A lone tryptophan lay among the glutamates at the binding site of the target, a PepSY domain-containing protein from Isosphaeraceae. Against this largely acidic surface of strands and loops, an antibody Fv was varied one mutation at a time, and each candidate was compared with the best design so far, termed the reference. All structures and outcomes were computational predictions, not laboratory measurements.

The target sequence was: MRRIVPLVATLALVIGCGEGREEDETVVPIDQLPPAVLKAAQEKLPGVTFDSAWKEEEDGQVAYEVRGKAKDGKIRDAKVTPDGRVLEVD

The starting design, and first reference, was: VH: QVHLVQSGAEVKKPGASVKVSCKASGYTSDLAVMHWVRQAPGQRLEWMGWINLDNGKTRYSQKFQDRVTITRDTSASTAYMELSSLRSEDTAVYYCALRNVIQLGTPPGIWGQGTMVTVSS VL: DIVMTQSPDSLAVSLGERATINCKSSQNLLHKRKKRNYLAWYQQKPGQPPKLLFYWASKRASGVPDRFSGSGSGTDFTLTISSLQAEDVAVYYCHQQFSKPWTFGGGTKVEIK

Co-folded model of the target and the binder:
């Protein structure tokens, strides 16, 4: 009998996450962020060394989350639209 | 001010199609995702899909994927939900609804007045 | 599909008393990285569209009175009305946006005793 697979098993992945929130999220190198995004994050969170980012697409809308360490060691995040509007900071 | 105005009530026979319109004004590109949700009499709300009014991208609930089409006419500031091959269990109030919280991952907070669709023989 | 189960189906509460509405999801609604619960509460009165009360379980929507509160995390959530008023007579729905299709609870009808 032919093994269906992994494709059926990858469709188990579809069952597990194909309709979930995490499917719409991609790691982005900091040097590949749109310039407006990095600039906005730096302006809103001065003194933070950004080291990780994600491109998120939620309900057909795109944003970037940019994360790094402040000088005191605390982790900070900014979520920014592609054109540089800050949606939130944490 | 964001406003959603829907087309009027409709009576349809089984097997027909219905196309409900929703005129949307005052929304911004950050708040351009419109949901379509229905509610049969006395029943829970049921999500059908969404359209991003800014770029036209859509996503449908698997239950409706073969029968629903959501479109927009940017020149008329209007979205449409068309449901084909109607059955009596499609009798419901159909709502359009927009997000109104700028942060992503938030549910719709602005709702149209609803459009009653009755499917009977 | 994530099943949303509300309890009770209906609730009669005296004016000024506390109303408590429970919602259970068949799957965890907490996003690990973002630490957010993708759970909302809606109020619906007869002949009206739903009104958003809370999103992310406990974040109050604009214009929602302080007597309402949302709490819980993961699979168990609660909407509380600390002092019921006549205008709070409605059906209340929980709603998840963690996994498509986005689903609603069966509703809890709140009435004055």
């Amino acid at each position: 009998m032919r093994r269906i697979v992994p494709l059926v098993a990858t469709l188990a992945l579809v069952i597990g996450c194909g309709e979930g929130r995490e499917e719409d999220e991609t790691v982005v190198p900091i040097d590949q962020l749109p310039p407006a995004v990095l600039k906005a994050a730096q302006e809103k969170l001065p003194g933070v060394t950004f080291d990780s980012a994600w491109k998120e697409e939620e309900d057909g809308q795109v944003a970037y989350e940019v994360r790094g360490k402040a000088k005191d060691g605390k982790i900070r995040d900014a979520k920014v639209t592609p054109d540089g509007r800050v949606l939130e900071v944490d | 001010q964001v406003h959603l105005v829907q087309s009027g009530a409709e009576v349809k026979k089984p097997g027909a199609s219905v196309k409900v319109s929703c005129k949307a004004s005052g929304y911004t590109s950050d708040l351009a995702v419109m949901h379509w949700v229905r509610q049969a009499p006395g029943q829970r709300l049921e999500w059908m899909g969404w359209i991003n009014l800014d770029n036209g991208k859509t996503r449908y609930s698997q239950k409706f994927q073969d029968r629903v089409t959501i479109t927009r006419d940017t020149s008329a500031s209007t979205a449409y939900m068309e449901l084909s091959s109607l059955r009596s269990e499609d009798t419901a109030v159909y709502y359009c609804a927009l997000r109104n919280v700028i942060q992503l991952g938030t549910p719709p907070g602005i709702w149209g007045q609803g459009t009653m669709v009755t499917v009977s023989s | 599909d994530i099943v949303m189960t509300q309890s009770p189906d209906s609730l009669a509460v005296s004016l000024g008393e506390r109303a408590t509405i429970n919602c259970k999801s068949s799957q965890n609604l907490l996003h690990k990285r973002k630490k957010r619960n993708y759970l909302a509460w809606y109020q619906q009165k007869p002949g009206q569209p739903p009104k958003l009360l809370f999103y992310w379980a406990s974040k109050r929507a604009s214009g929602v009175p302080d007597r309402f509160s949302g709490s819980g995390s993961g699979t168990d959530f609660t909407l509380t009305i600390s002092s019921l008023q006549a205008e709070d007579v409605a059906v209340y729905y929980c709603h998840q946006q963690f996994s498509k299709p986005w689903t609603f609870g069966g509703g809890t009808k709140v009435e004055i005793k």

Residues were numbered sequentially along each chain. At the outset, light-chain CDR-L1 presented basic side chains to the glutamates around the target's W54, while the heavy-chain loops surrounded the target's E58 to Q61 and reached L87.

The predicted effect of light-chain K34H on binding was an improvement. In CDR-L1, the lysine had formed salt bridges with the target's E56 and E58 but had also lain near the like-charged K79. Histidine hydrogen-bonded to E56, and being shorter and mostly uncharged, it may have relieved that repulsion. This candidate became the reference.

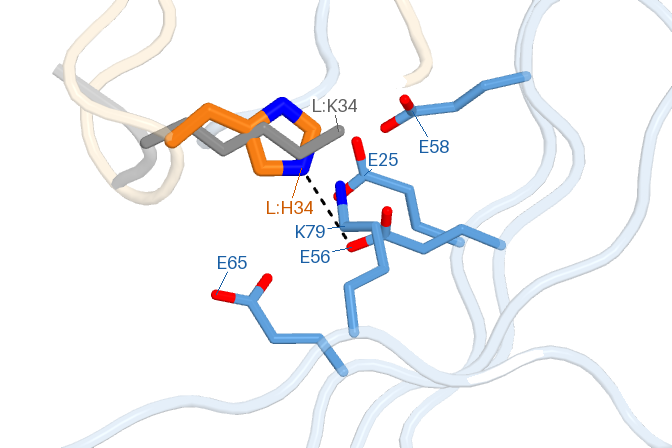
Light-chain K34H is shown near the target's E56, E58 and K79, with the old side chain gray, the new one orange and target residues blue. These views use one predicted model apiece and draw its polar contacts as dashes; the text goes by what most predictions agree on, which may be fewer bonds.

With light-chain R33F, the modelled complex was far less stable. This CDR-L1 arginine had formed salt bridges with the target's E25, E56 and E65 while resting against W54 and R67. Phenylalanine could offer the carboxylates no charge, but the candidate's pose was too uncertain for contacts to be assigned. The reference was retained.

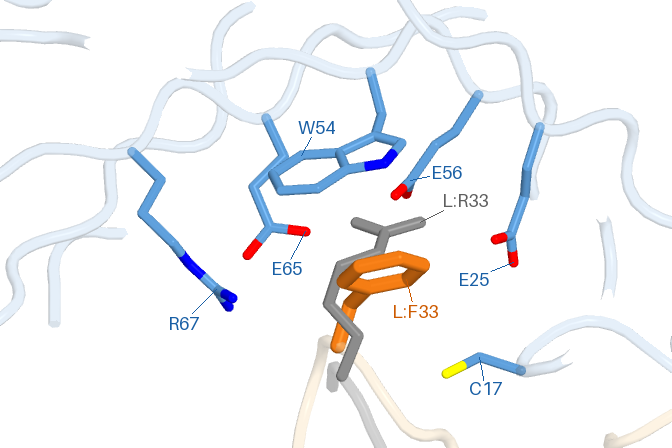
Light-chain R33F is laid onto the earlier design's pose beside the target's E25, W54, E56 and E65.

When the binder was altered by light-chain R33H, its predicted grip loosened greatly. Histidine still lay against the target's W54 but made none of the salt bridges, and light-chain H31 and Y38 lost contact with the target's R21. Stacking on the tryptophan was apparently insufficient without arginine's reach and charge, and the mutation was dropped.

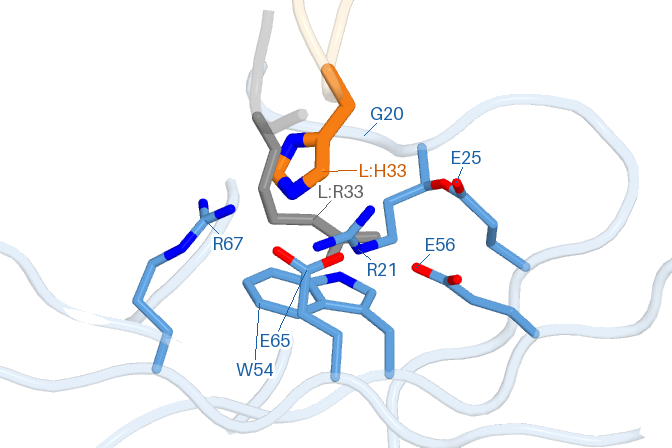
Light-chain R33H is shown with the target's R21, E25, W54, E56 and E65.

Introducing light-chain K100H left predicted binding about steady. The CDR-L3 lysine had made no persistent contact, whereas histidine formed a backbone-to-backbone hydrogen bond with the target's E19. That bond required no particular side chain and seemed to add little, so the lysine was kept.

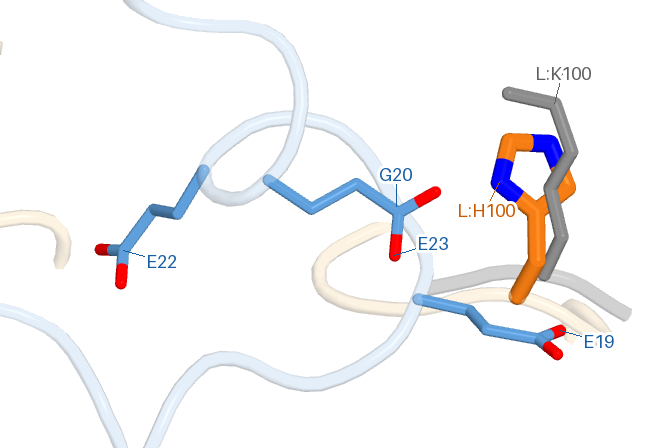
Light-chain K100H is shown near the target's E19, G20, E22 and E23.

Relative to the reference, heavy-chain L104F seemed to leave modelled complex formation unaffected. In CDR-H3, leucine had touched the target's E58, Q61 and L87; the larger ring left L87 and extended to E56, E57 and A63. Heavy-chain R99 gained a salt bridge with the target's E58, but backbone hydrogen bonds from heavy-chain D30 and light-chain Q97 disappeared. Gains and losses may have cancelled, and the reference stood.

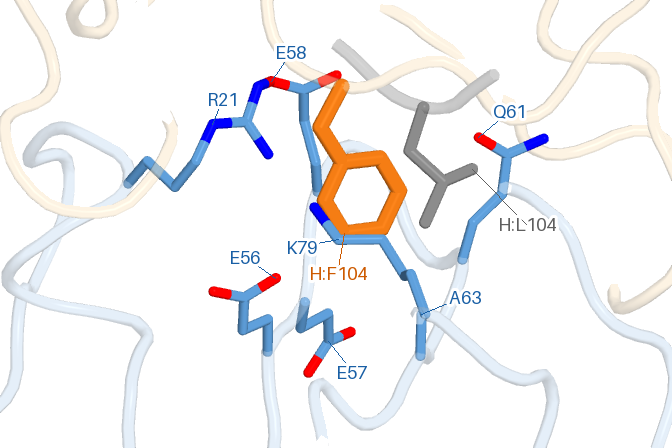
Heavy-chain L104F is shown with the target's E56, E57, E58, Q61 and A63.

The light-chain H34Y candidate lost predicted affinity. Tyrosine preserved the hydrogen bond to the target's E56, added another to E65 and pressed against K79. However, light-chain R33 lost its salt bridge with E56, suggesting that the bulkier ring competed with its neighbour for the same acidic patch. Histidine was retained.

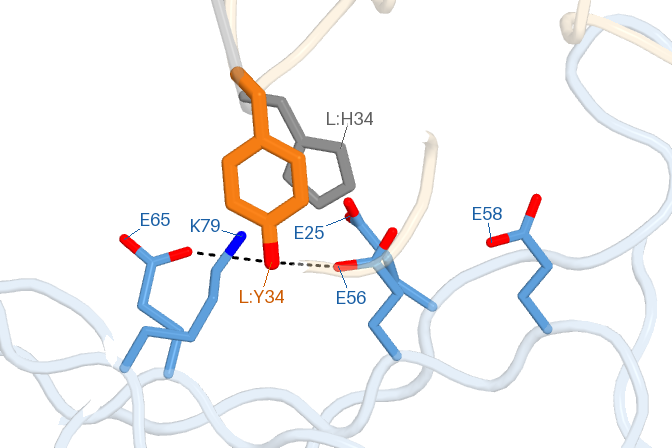
Light-chain H34Y is shown with the target's E56, E65 and K79.

The computed effect of light-chain R33Y on binding was a large reduction. Tyrosine held no lasting contact in place of the arginine's salt bridges, and light-chain H31 and H34 lost their hydrogen bonds to the target's E25 and E56, respectively. Like the other rings tried here, it probably could not replace a positive charge that also steadied the surrounding loop. Arginine stayed.

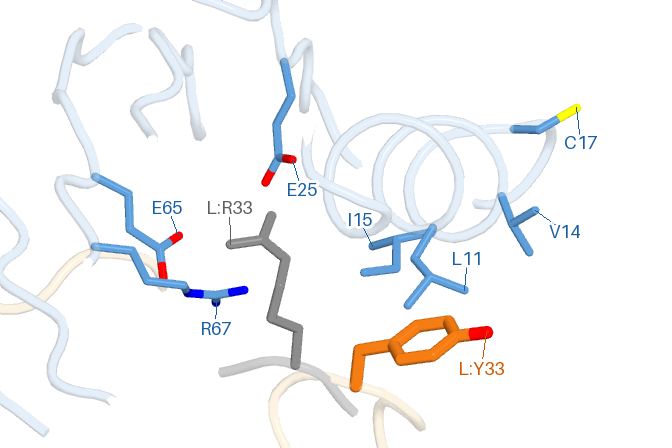
Light-chain R33Y is shown with the target's C17, E25, E65 and R67.

With heavy-chain R99Y, the complex was predicted to be less stable. The CDR-H3 arginine had hydrogen-bonded to the target's Q61, whereas tyrosine lay against D59 and hydrogen-bonded to it. A large, rigid ring may have fitted poorly beside this loop, although the contacts alone did not explain the decline. The mutation was not carried forward.

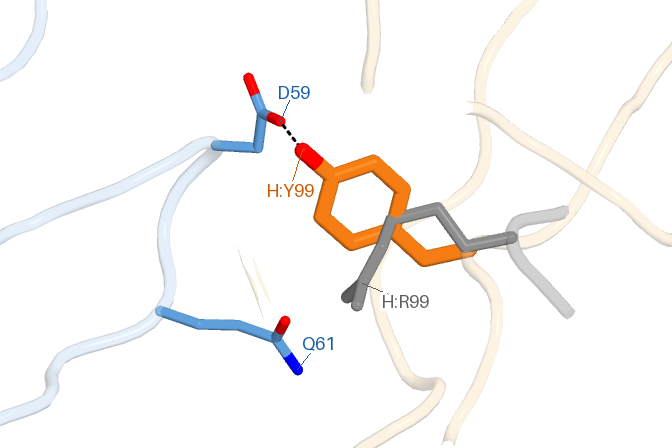
Heavy-chain R99Y is shown beside the target's D59 and Q61.

Altering the binder by light-chain F98T loosened its modelled grip. The CDR-L3 phenylalanine had only grazed the target's G20, R21 and E22, and threonine made no consistent contact. Light-chain H31 and Y38 also lost their packing against R21, so the ring may have supported the residues that cradled this arginine. Phenylalanine was kept.

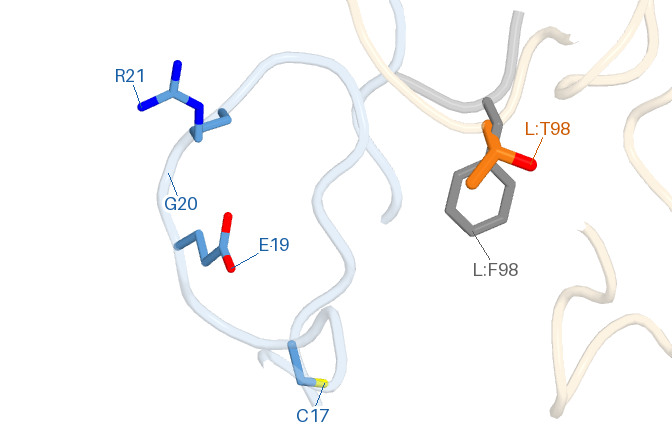
Light-chain F98T is shown near the target's E19, G20 and R21.

On introducing heavy-chain R99P, computed binding held roughly steady. Proline gave up the hydrogen bond to the target's Q61 and made no regular contact, while heavy-chain L31 replaced heavy-chain V33 in packing against Q61. The arginine thus appeared dispensable in this reference, implying that tyrosine's penalty had come from the ring itself. The reference was unchanged.

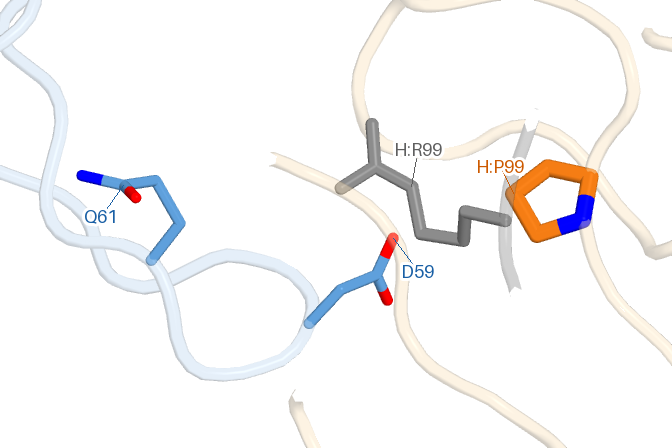
Heavy-chain R99P is shown beside the target's D59 and Q61.

Relative to the reference, light-chain Y38E strongly disfavored complex formation in the prediction. The CDR-L1 tyrosine had lain against the target's R21; glutamate formed a salt bridge with it, and the pose shifted. That ion pair probably could not offset losing an aromatic surface and bringing negative charge toward an acidic target. The candidate was set aside.

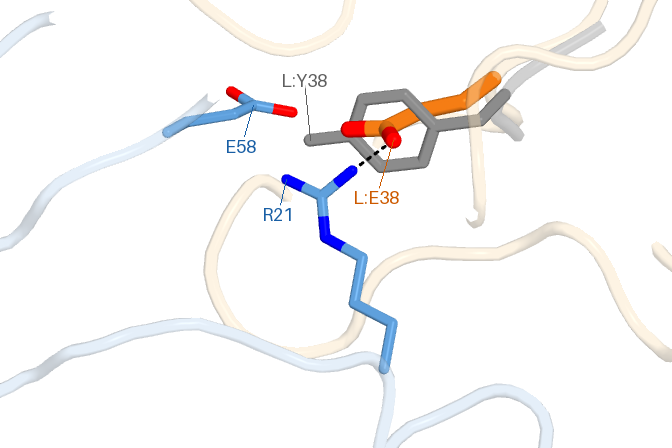
Light-chain Y38E is shown with the target's R21 and E58, with the old binder laid onto the new pose.

The heavy-chain D30E candidate kept about the same predicted affinity. Like the CDR-H1 aspartate, glutamate made a backbone hydrogen bond to the target's Q61 and a salt bridge with R85, against which it now also packed. Either acid appeared to suit this basic spot, and aspartate remained.

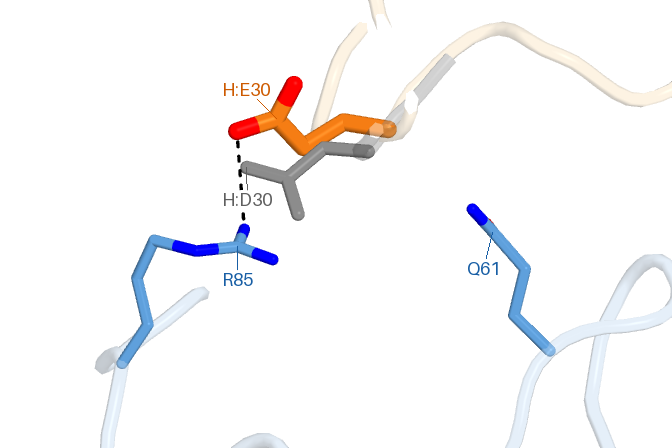
Heavy-chain D30E is shown with the target's Q61 and R85.

The modelled effect of heavy-chain L104Y on binding was an improvement. Where leucine had touched the target's E58, Q61 and L87, tyrosine packed against R21, E56 and E58 and hydrogen-bonded to R21. The pose shifted: heavy-chain H35 and N52 gained hydrogen bonds to the target's D59, and heavy-chain R99 a salt bridge with E58, while light-chain Y38 and Q97 released R21. Since phenylalanine had been neutral, the hydroxyl probably made the difference on this polar surface. This candidate became the reference.

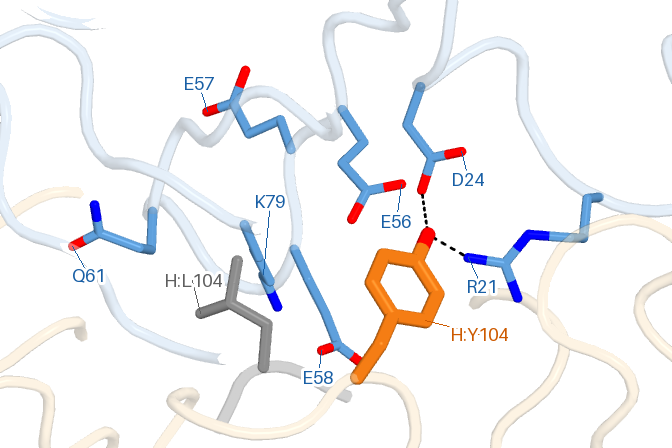
Heavy-chain L104Y is shown with the target's R21, E56, E58 and Q61.

With heavy-chain L31Y, the computed complex was about as stable as before. The CDR-H1 leucine had rested on the target's Q61, whereas tyrosine found no stable partner. The contact appeared to contribute little in this reference, and leucine was retained.

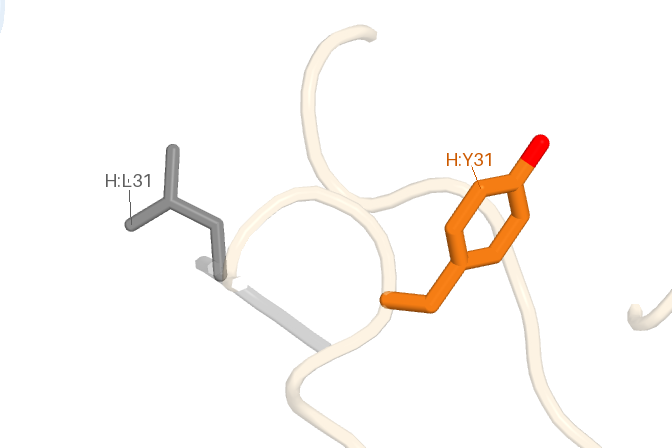
Heavy-chain L31Y is shown with the old binder laid onto the new pose and no target residue close enough to be drawn.

When the binder was altered by heavy-chain V101L, its predicted grip tightened. The CDR-H3 valine had touched only the target's Q61; leucine also covered E58 and D59, and its backbone hydrogen-bonded to K79. Heavy-chain Q103 gained a hydrogen bond to the target's E88, although heavy-chain Y104 lost contact with E58. The longer side chain plausibly filled the space beside the acidic loop more completely, and this candidate became the reference.

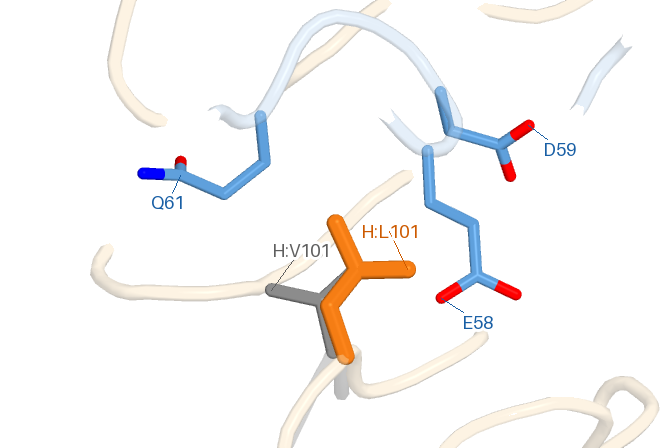
Heavy-chain V101L is shown against the target's E58, D59 and Q61.

Introducing heavy-chain L31H gave looser predicted binding. Leucine had by now been packing against both Q61 and L87 of the target, whereas histidine made only a backbone hydrogen bond to Q61. Heavy-chain R99 and L101 also lost their packing on the target's E58. Because tyrosine had been tolerated in the preceding reference, the cost may have reflected disturbance of the newer arrangement around L101. The mutation was not adopted.

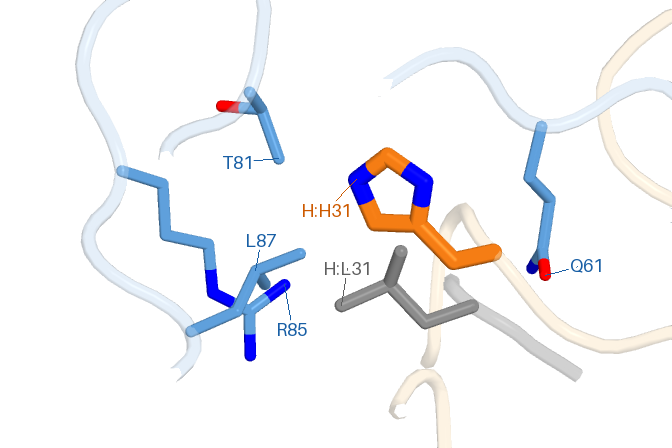
Heavy-chain L31H is shown with the target's Q61, T81, R85 and L87.

The best design overall combined light-chain K34H with heavy-chain L104Y and V101L. It was predicted to bind far better than the starting design, through a confidently modelled interface.

Its sequence was: VH: QVHLVQSGAEVKKPGASVKVSCKASGYTSDLAVMHWVRQAPGQRLEWMGWINLDNGKTRYSQKFQDRVTITRDTSASTAYMELSSLRSEDTAVYYCALRNLIQYGTPPGIWGQGTMVTVSS VL: DIVMTQSPDSLAVSLGERATINCKSSQNLLHKRHKRNYLAWYQQKPGQPPKLLFYWASKRASGVPDRFSGSGSGTDFTLTISSLQAEDVAVYYCHQQFSKPWTFGGGTKVEIK

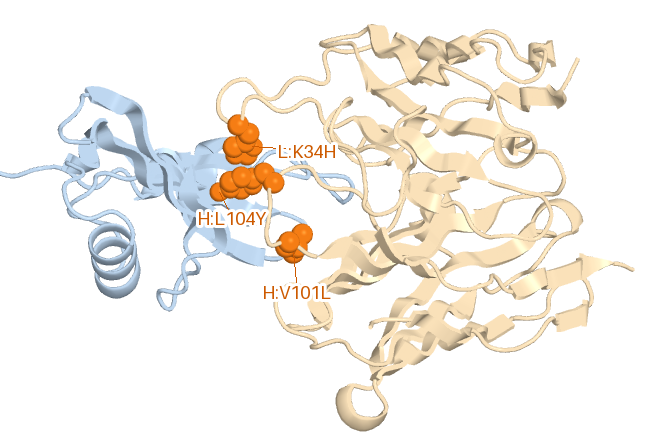
The whole final complex is shown with the target pale blue, the binder pale orange and the side chains that differ from the start as orange spheres.

Taken together, the predictions favored arginine at light-chain position 33, lying against the target's W54 and pairing with E25, E56 and E65; every ring tried there was severely penalized. Beside it, position 34 was best served by a compact hydrogen-bonding histidine, rather than a lysine near the target's K79 or a bulky tyrosine. Light-chain Y38 and F98 were best left aromatic, at least in the earlier pose where they were tested.

On the heavy chain, the predictions favored leucine at position 101, covering the target's E58, D59 and Q61, and tyrosine at position 104, which finally rested against E56 and K79. Either acid at position 30 could pair with the target's R85. Leucine was preferred to histidine at position 31, and tyrosine was unfavorable at position 99, where the retained arginine ended up paired with the target's E58 and D59. The changes to avoid were removing the charge at light-chain position 33, crowding it with a bulky neighbour, and trading aromatic packing for an isolated salt bridge that brought more negative charge to this acidic surface.